Mutating a minibinder against a YdhG-like domain

The target was a YdhG-like domain-containing protein from Desulfallaceae.

Target sequence: MPTFINNLLSRVGLAKKSEKETKKAATPTVAKSDAFLQIVAVIDAMVEEGVTRLRKVEDRYAVIYLLGDKKILHIPKNVDPPRTFFLFSGANRVAKGMDVPGLRVVSKNEAKQKKYGPIKAVYTGINTEVVKDMLKLMDSDKTA

Starting binder sequence: SERRRRERAERIEDIRGMMRYEPDDFREDMRMLRAIIARSGNRKLRALAREEIAKHRVQHRDMMRNFSEMLAEAKAAD

This is the structural model for those sequences.
């Protein structure tokens, strides 16, 4: 279920609001650069704390995180709401297990058929905990 | 160099993948919003869905422009 559907249902009393989505009831246009920066900041904090060993590559249009030479995620700039494209092996399985608003699973067959390249899941939203949990579960999935 | 050409080609294909994904995602979102408008008896929900359609159209245009600029820069890199 997309984040915007959940937000619409919440605004008419047909679904519970998440605490972070409630705080983001303000205009998305004002929040877009802040949300992008917050997502990047939480990933950078995970690297600094030693939770993950991602390497950051940034240009004018995007931030890319790698583990060694493997692309893990790609975050385009100046996109509202933010898009976080997950590219790591098993991201579709992790995203399916999380089953949260705004997190779309891209199956291997769908990506091949539609020529989406290495895309395995896409988060459309501002909740930084979703991005953090995807990365934590990436590591747990390899060990589990 | 051969490595530089390979890296450029991979970046171009990654961007093209995102550019193929976005219209499909937008179409699915619009399908959901139109279904709300057509089938919901809740007037407030229908009005919010119409507002969301307008927002999605702007967001889609802006994202496709951003990807197009990204692709053009990736093609020009040497």

All structures and binding outcomes described here were computed, not measured.

1. D14L and G17F changed the binder's first helix, where Asp14 formed a salt bridge with target Lys71 and lay against Pro118, and Gly17 grazed the target loop around Tyr116. Against the starting design, our initial reference, the predicted effect on binding was strongly unfavorable. Leu14 met target Ile72 and Phe17 reached Leu87, Tyr116 and Ile119, but the salt bridge vanished and binder Arg20 left Tyr116. Lost charge pairing or crowding could have been responsible.

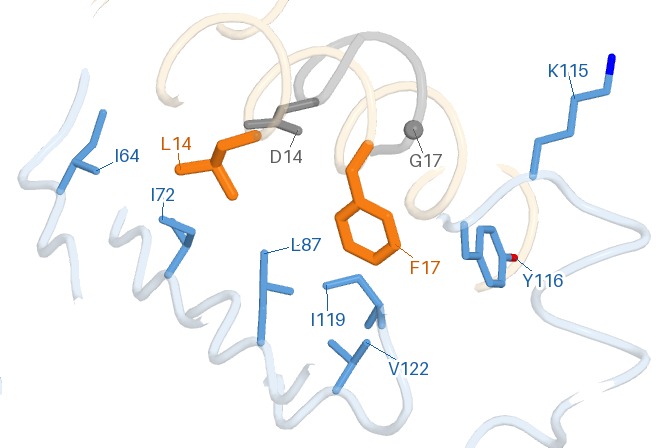
G17F and D14L near target Ile72, Leu87, Tyr116 and Ile119, with old side chains gray, new ones orange and target residues blue. These views use one predicted model apiece and draw its polar contacts as dashes; the discussion ignores those that don't recur across predictions.

2. K44F replaced a lysine in the binder's second helix that rested against target Val12. In the modelled complex, the variant was essentially affinity-neutral. The phenylalanine only brushed Val12, so its ring apparently found little surface to bury.

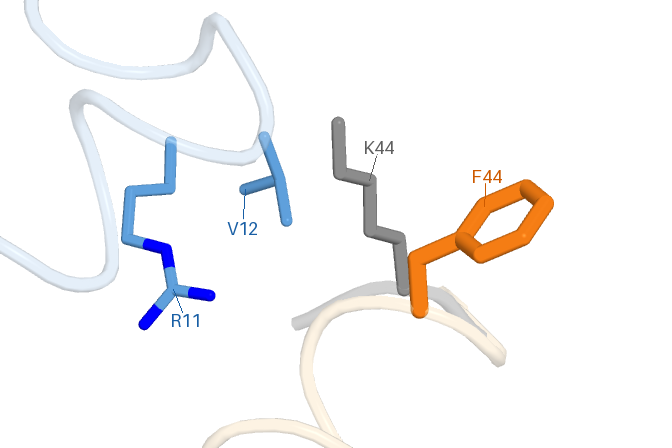
K44F beside target Arg11 and Val12.

3. F67T and M70D altered the second helix, where Phe67 contacted target Pro76 and Phe85, and Met70 lay against Tyr61. Judged against the reference, the pair greatly diminished predicted binding. The variant could not be placed reliably on the target. Putting small polar groups against these rings may have cost too much hydrophobic contact, though the two effects could not be separated.

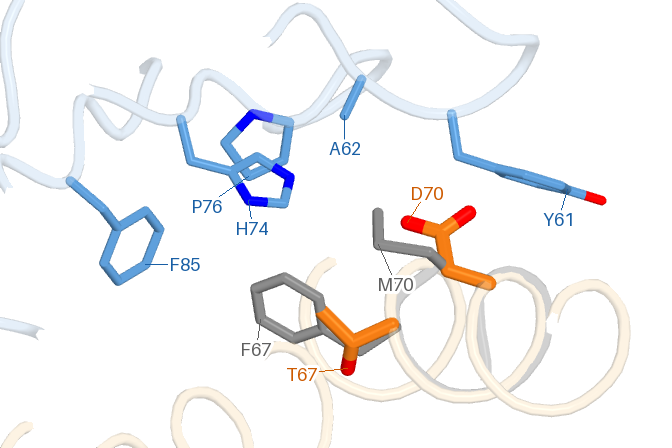
M70D and F67T overlaid on the earlier design's pose, near target Tyr61, Pro76 and Phe85.

4. M18Q and R20K changed two first-helix residues. Met18 sat against target His74 and Phe85, while Arg20 touched Lys115 and Tyr116 and hydrogen-bonded to the Lys115 backbone. With both mutations in the sequence, predicted affinity was much lower, and no dependable binding mode emerged. Glutamine may have been too polar for the aromatic patch, or lysine a poor substitute for arginine's broad hydrogen-bonding group.

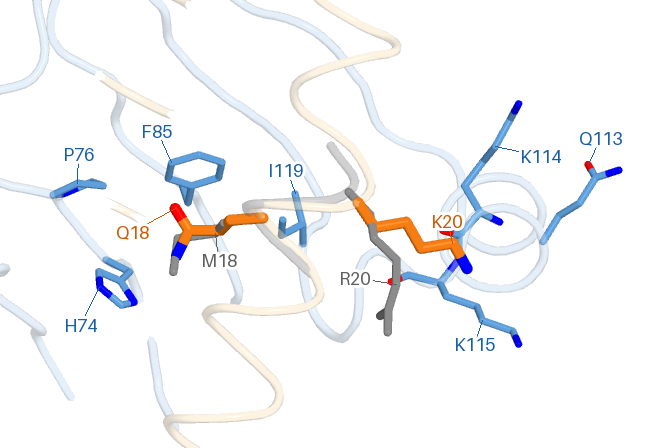
M18Q and R20K overlaid on the earlier design's pose, near target His74, Phe85 and Lys115.

5. D14E and M18D lengthened the acid paired with target Lys71 and replaced the methionine lying against target His74 and Phe85. The prediction classed this mutant as strongly affinity-reducing. Its position on the target was again uncertain. Glutamate preserved the charge at 14, so I suspected the cost of burying a carboxylate at 18, although neither mutation was tested alone.

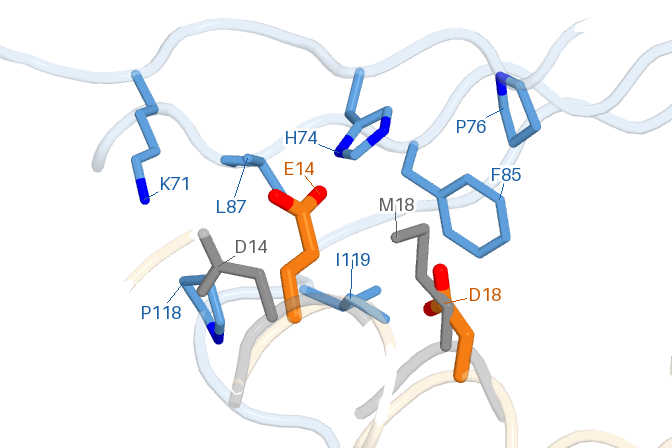
D14E and M18D overlaid on the earlier design's pose, near target Lys71, His74, Phe85 and Pro118.

6. K44E reversed the charge of the binder lysine beside target Val12. By the prediction, it was likely a wash. Glutamate kept the Val12 contact, presumably through its methylene groups. With lysine, phenylalanine and glutamate faring alike, this position seemed to ask little of its side chain.

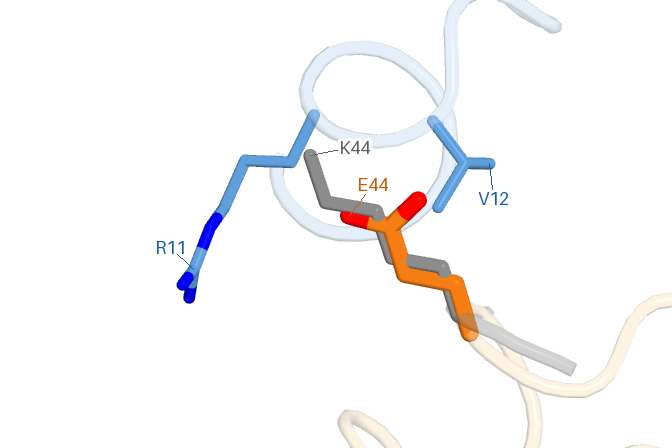
K44E next to target Arg11 and Val12.

7. F67L removed the binder ring that touched target Pro76 and Phe85. Its effect on binding was computed, and the call was neutral. Leucine made no persistent contact with the target, so the ring's contacts appeared dispensable. That cast more suspicion on M70D in design 3, without clearing threonine at 67.

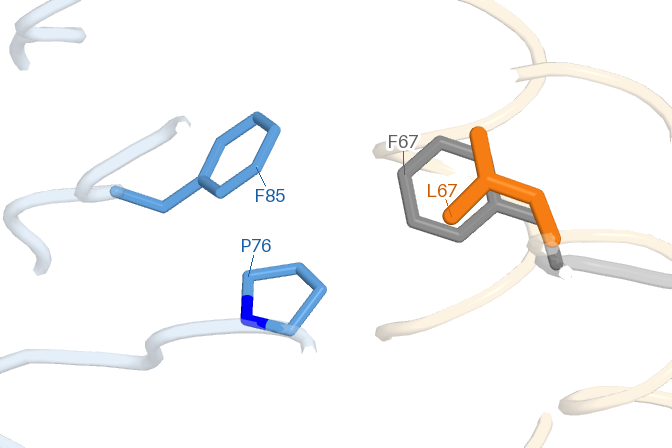
F67L with target Pro76 and Phe85.

8. N42H and N66H replaced two binder asparagines. Asn42, in the loop between the helices, skimmed target Val12 and Leu14, and Asn66, in the second helix, hydrogen-bonded to the backbone of target Lys77. In the modelled complex, the double mutation was affinity-enhancing. His42 settled against Val12, while His66 kept the Lys77 bond, added one to the Tyr61 backbone and lay against Tyr61 and Val79. The imidazoles plausibly offered more packing surface while remaining polar, though their separate contributions were unknown. This design became the reference, and both mutations were carried forward.

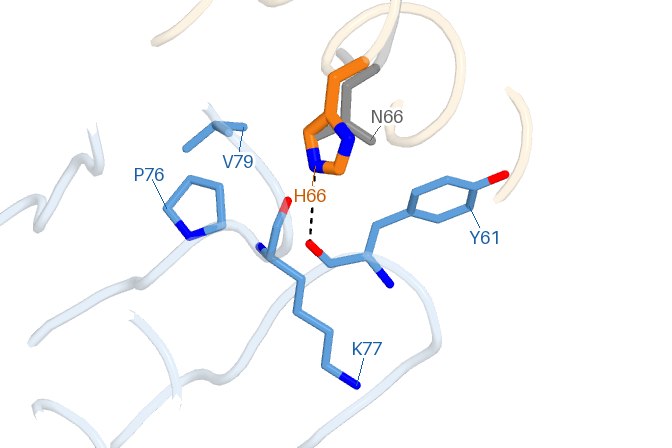
N66H among target Tyr61, Pro76, Lys77 and Val79.

9. D29N neutralized a first-helix aspartate that lay against target Phe4. Relative to the new reference, it diminished predicted binding. Asparagine still touched Phe4, while binder Glu52 lost contact with target Leu8. The contacts offered little explanation, though the negative charge may have suited this generally basic target.

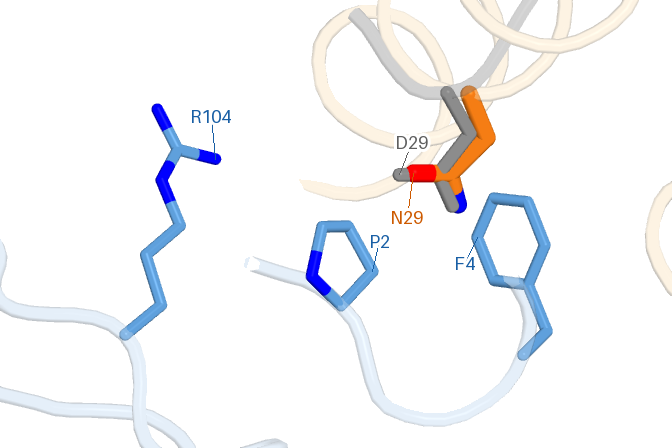
D29N near target Pro2, Phe4 and Arg104.

10. G17P put proline into the first helix, where glycine just grazed target Lys115, Tyr116, Gly117 and Ile119. Once it was in place, predicted affinity was lower. Pro17 contacted Tyr116 and Gly117, but binder Asp14 came away from target Pro118, and binder Phe67 from target Phe85. Proline may have distorted the helix or, as phenylalanine perhaps did, occupied space the target loop needed.

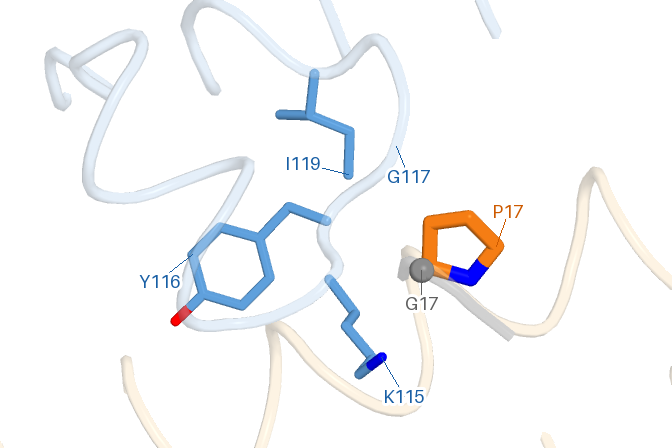
G17P facing target Lys115, Tyr116, Gly117 and Ile119.

11. L48V and M63W changed the second helix, where Leu48 touched target Arg11 and Met63 touched Val79 and Arg83. The computed classification was affinity-reducing. Yet Val48 reached target Leu8, Arg11 and Val12, and Trp63 spread across Pro76, Val79, Arg83 and Phe85 and hydrogen-bonded to the Asp80 backbone. Binder Glu51 also gained a salt bridge to Arg11, although binder Phe67 lost Pro76. These contacts did not account for the decline; valine's weak helix propensity or tryptophan's bulk might have outweighed them.

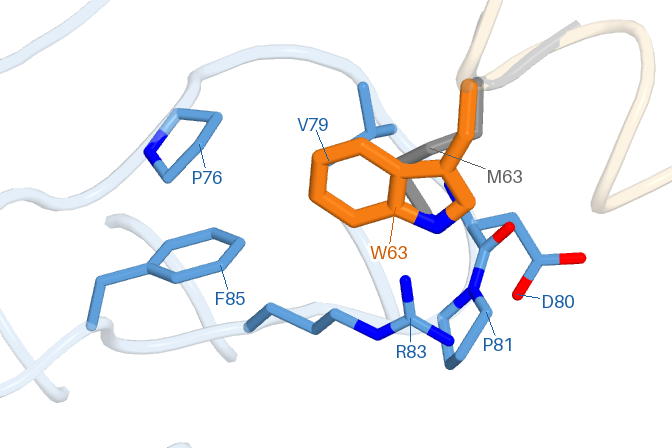
M63W among target Pro76, Val79, Asp80, Arg83 and Phe85.

12. Y21M replaced a first-helix tyrosine nestled among target Phe85, Arg104, Tyr116 and Val122. The prediction made it roughly an even trade. Methionine kept Tyr116 and Val122 and exchanged the others for Val106 and Ile119. Binder Asp25 moved against target Arg104 but lost its salt bridge to Arg83, and binder Phe67 lost target Pro76. A flexible hydrophobic chain apparently filled this site about as well as the ring.

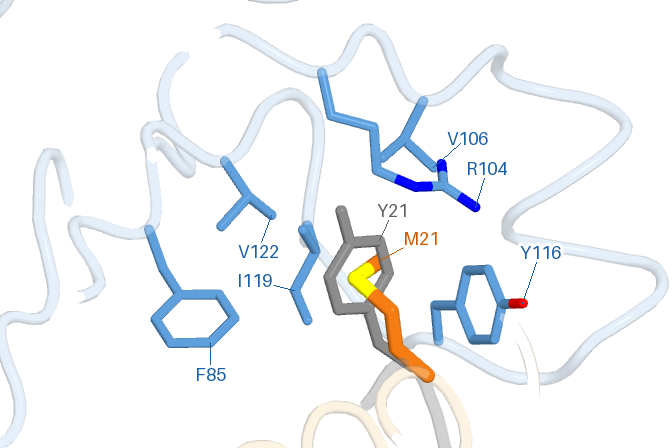
Y21M among target Phe85, Arg104, Val106, Tyr116, Ile119 and Val122.

13. H66M replaced the binder histidine that touched target Tyr61 and Val79 and hydrogen-bonded to the Tyr61 and Lys77 backbones. The computed verdict on binding was neutral. Methionine retained the packing without either hydrogen bond, and binder Glu52 lost target Leu8. Covering Tyr61 and Val79 may therefore have mattered more than the bonds, or the gain in design 8 may have owed much to His42.

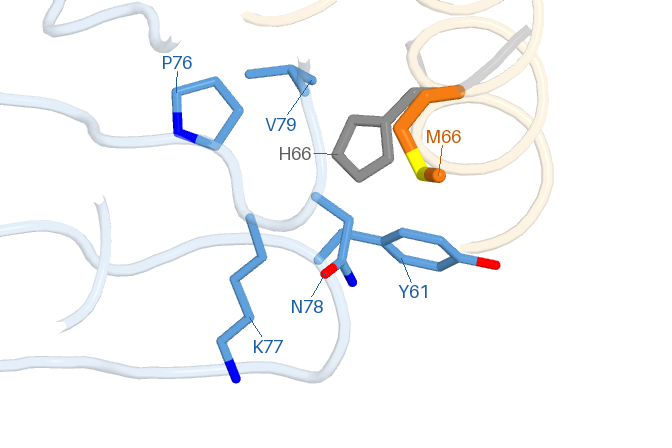
H66M beside target Tyr61, Lys77 and Val79.

14. D14S shortened and neutralized the binder aspartate that paired with target Lys71 and touched Pro118. For the modelled complex, this was an affinity-reducing change. Serine still touched both and hydrogen-bonded to Lys71, but the salt bridge was gone. Despite a few new contacts elsewhere, binder Arg20 lost its bond to the target Lys115 backbone, and binder Asp25 its salt bridge to target Arg104. A neutral hydrogen bond seemed insufficient to anchor this helix.

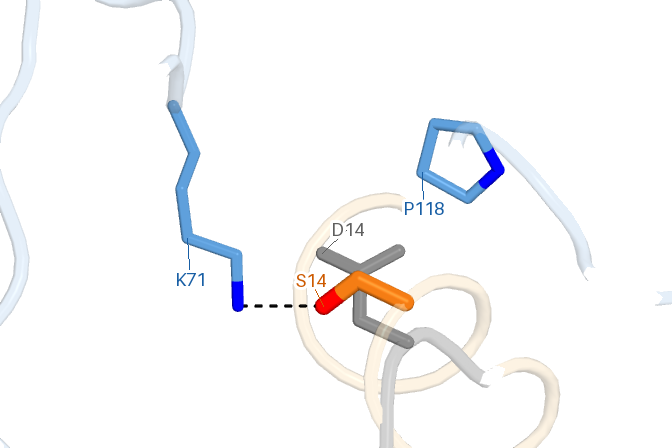
D14S with target Lys71 and Pro118.

15. I36Y and Q59M changed one residue in each binder helix. Ile36 lay just within reach of target Ile5 and Leu8, and Gln59 rested against Asp80 and Pro81. Compared with the reference, predicted binding was greatly diminished. Met59 kept the same neighbors, while Tyr36 found no lasting partner on the target. Binder His42, Leu45 and Leu48 lost target Val12, Leu8 and Arg11, respectively. The bulky tyrosine may have disturbed this end of the binder, but Q59M could not be excluded.

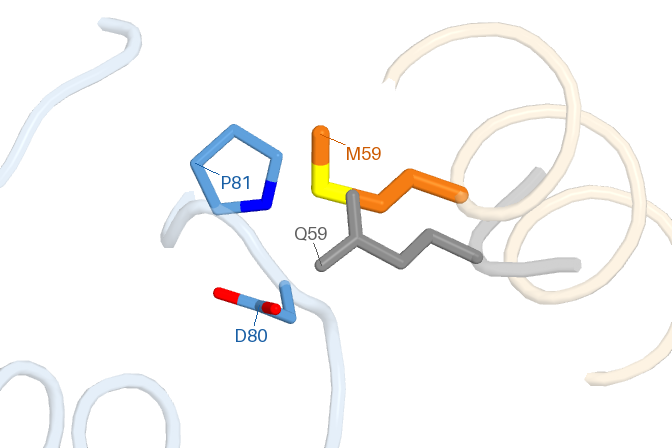
Q59M beside target Asp80 and Pro81.

16. G17D and L45I replaced the binder glycine skirting the target's Tyr116 loop and the second-helix leucine lying against target Leu8, Leu9 and Val12. With both present, expected affinity was far lower, and the modelling gave no trustworthy arrangement of the complex. The result fitted a shortage of room at 17, although a beta-branched residue at 45 might also have sat badly against the target helix.

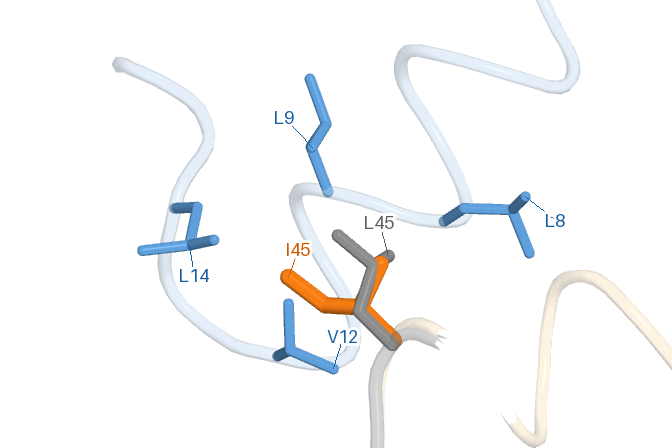
L45I overlaid on the earlier design's pose, near target Leu8, Leu9, Val12 and Leu14.

17. E10Y and M63K changed binder Glu10, at the edge of contact with target Lys71, and Met63, which lay against target Val79 and Arg83. The mutant was classed as sharply affinity-reducing in the prediction, with no reliable docking geometry. Removing an acid near Lys71 and adding a positive charge beside Arg83 could each have worsened the electrostatic match.

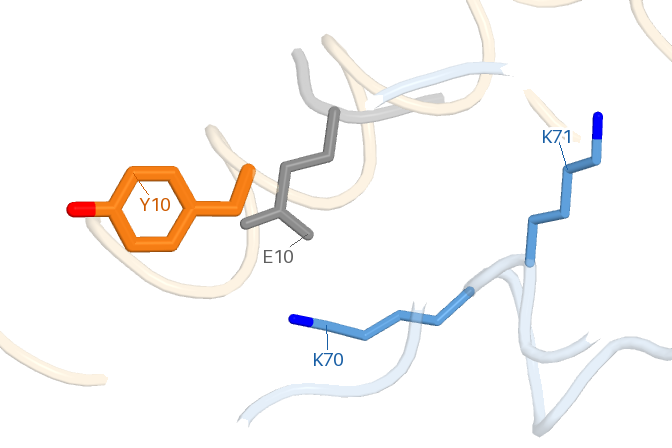
E10Y overlaid on the earlier design's pose, near target Lys70 and Lys71.

18. Y21F and D29N removed the hydroxyl from the binder tyrosine among target Phe85, Arg104, Tyr116 and Val122, and the charge from the aspartate beside target Phe4. The pair was predicted to be a major setback. Both residues kept their partners, Phe21 added target Ile119, and a few contacts shifted elsewhere. Since D29N alone had cost less, Y21F seemed to add a penalty in this combination. The contacts did not show why, and methionine had been tolerated at 21 without a hydroxyl.

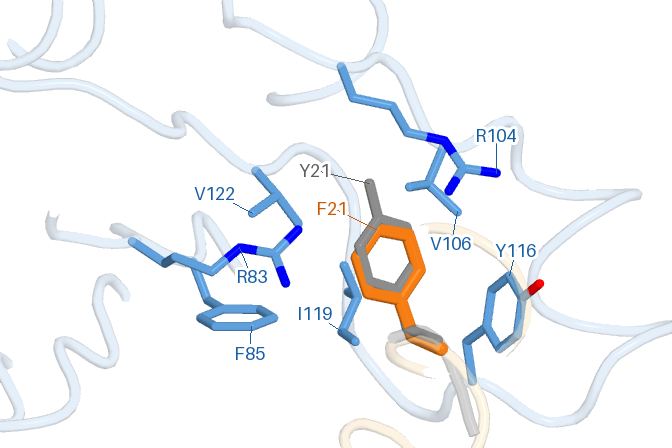
Y21F among target Phe85, Arg104, Tyr116, Ile119 and Val122.

19. M70H replaced the second-helix methionine lying against target Tyr61. Its computed effect on binding was favorable. Histidine kept Tyr61, reached target Asp59 and hydrogen-bonded to it. Binder Gln59 gained a hydrogen bond to target Asp80, and binder His66 picked up target Pro76 as Phe67 released it. The imidazole probably suited a site offering both an aromatic ring and an acid, and that acid might have repelled the aspartate in design 3. The mutation was kept.

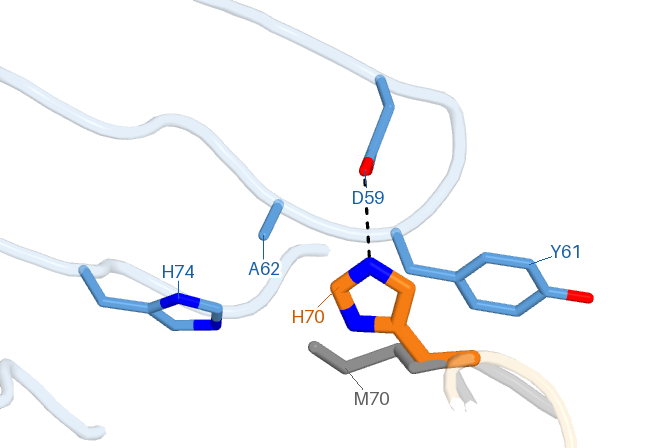
M70H near target Asp59, Tyr61, Ala62 and His74.

Design 19, carrying N42H, N66H and M70H, was the best overall. It was predicted to bind far better than the starting design, and its interface was modelled with confidence.

Final binder sequence: SERRRRERAERIEDIRGMMRYEPDDFREDMRMLRAIIARSGHRKLRALAREEIAKHRVQHRDMMRHFSEHLAEAKAAD

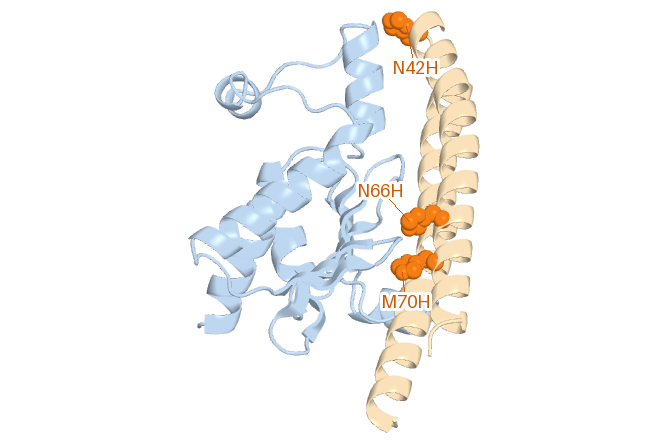
The final complex, with the target pale blue, the binder pale orange and side chains that differ from the start shown as orange spheres.

On the binder's first helix, the predictions favored aspartate at 14 to pair with target Lys71, glycine at 17 beside the target loop, and aspartate over asparagine at 29. Tyrosine or methionine suited 21. Met18 against target His74 and Phe85, and Arg20 against target Lys115 and Tyr116, looked worth keeping, though they were changed only in double mutants. The modelled interface also included salt bridges from binder Glu10 to target Lys71, and from binder Glu22 and Asp25 to the target's Arg83 and Arg104 patch.

Along the loop and second helix, the predictions favored histidine at 70, which could touch target Tyr61 while bonding to Asp59, and histidine at 42 together with histidine or methionine at 66. Binder Leu45 and Leu48 covered the target's N-terminal helix, and binder Met63 covered target Val79 and Arg83, but the evidence for keeping them also came from paired mutations. Position 44 tolerated either charge or a ring, and 67 accepted leucine.

The predictions argued against removing acids from this face of the binder or giving position 17 a side chain and, less certainly, against polar residues at 18, lysine or tryptophan at 63, tyrosine at 36 and aspartate at 70. Extra contacts alone did not ensure better predicted binding.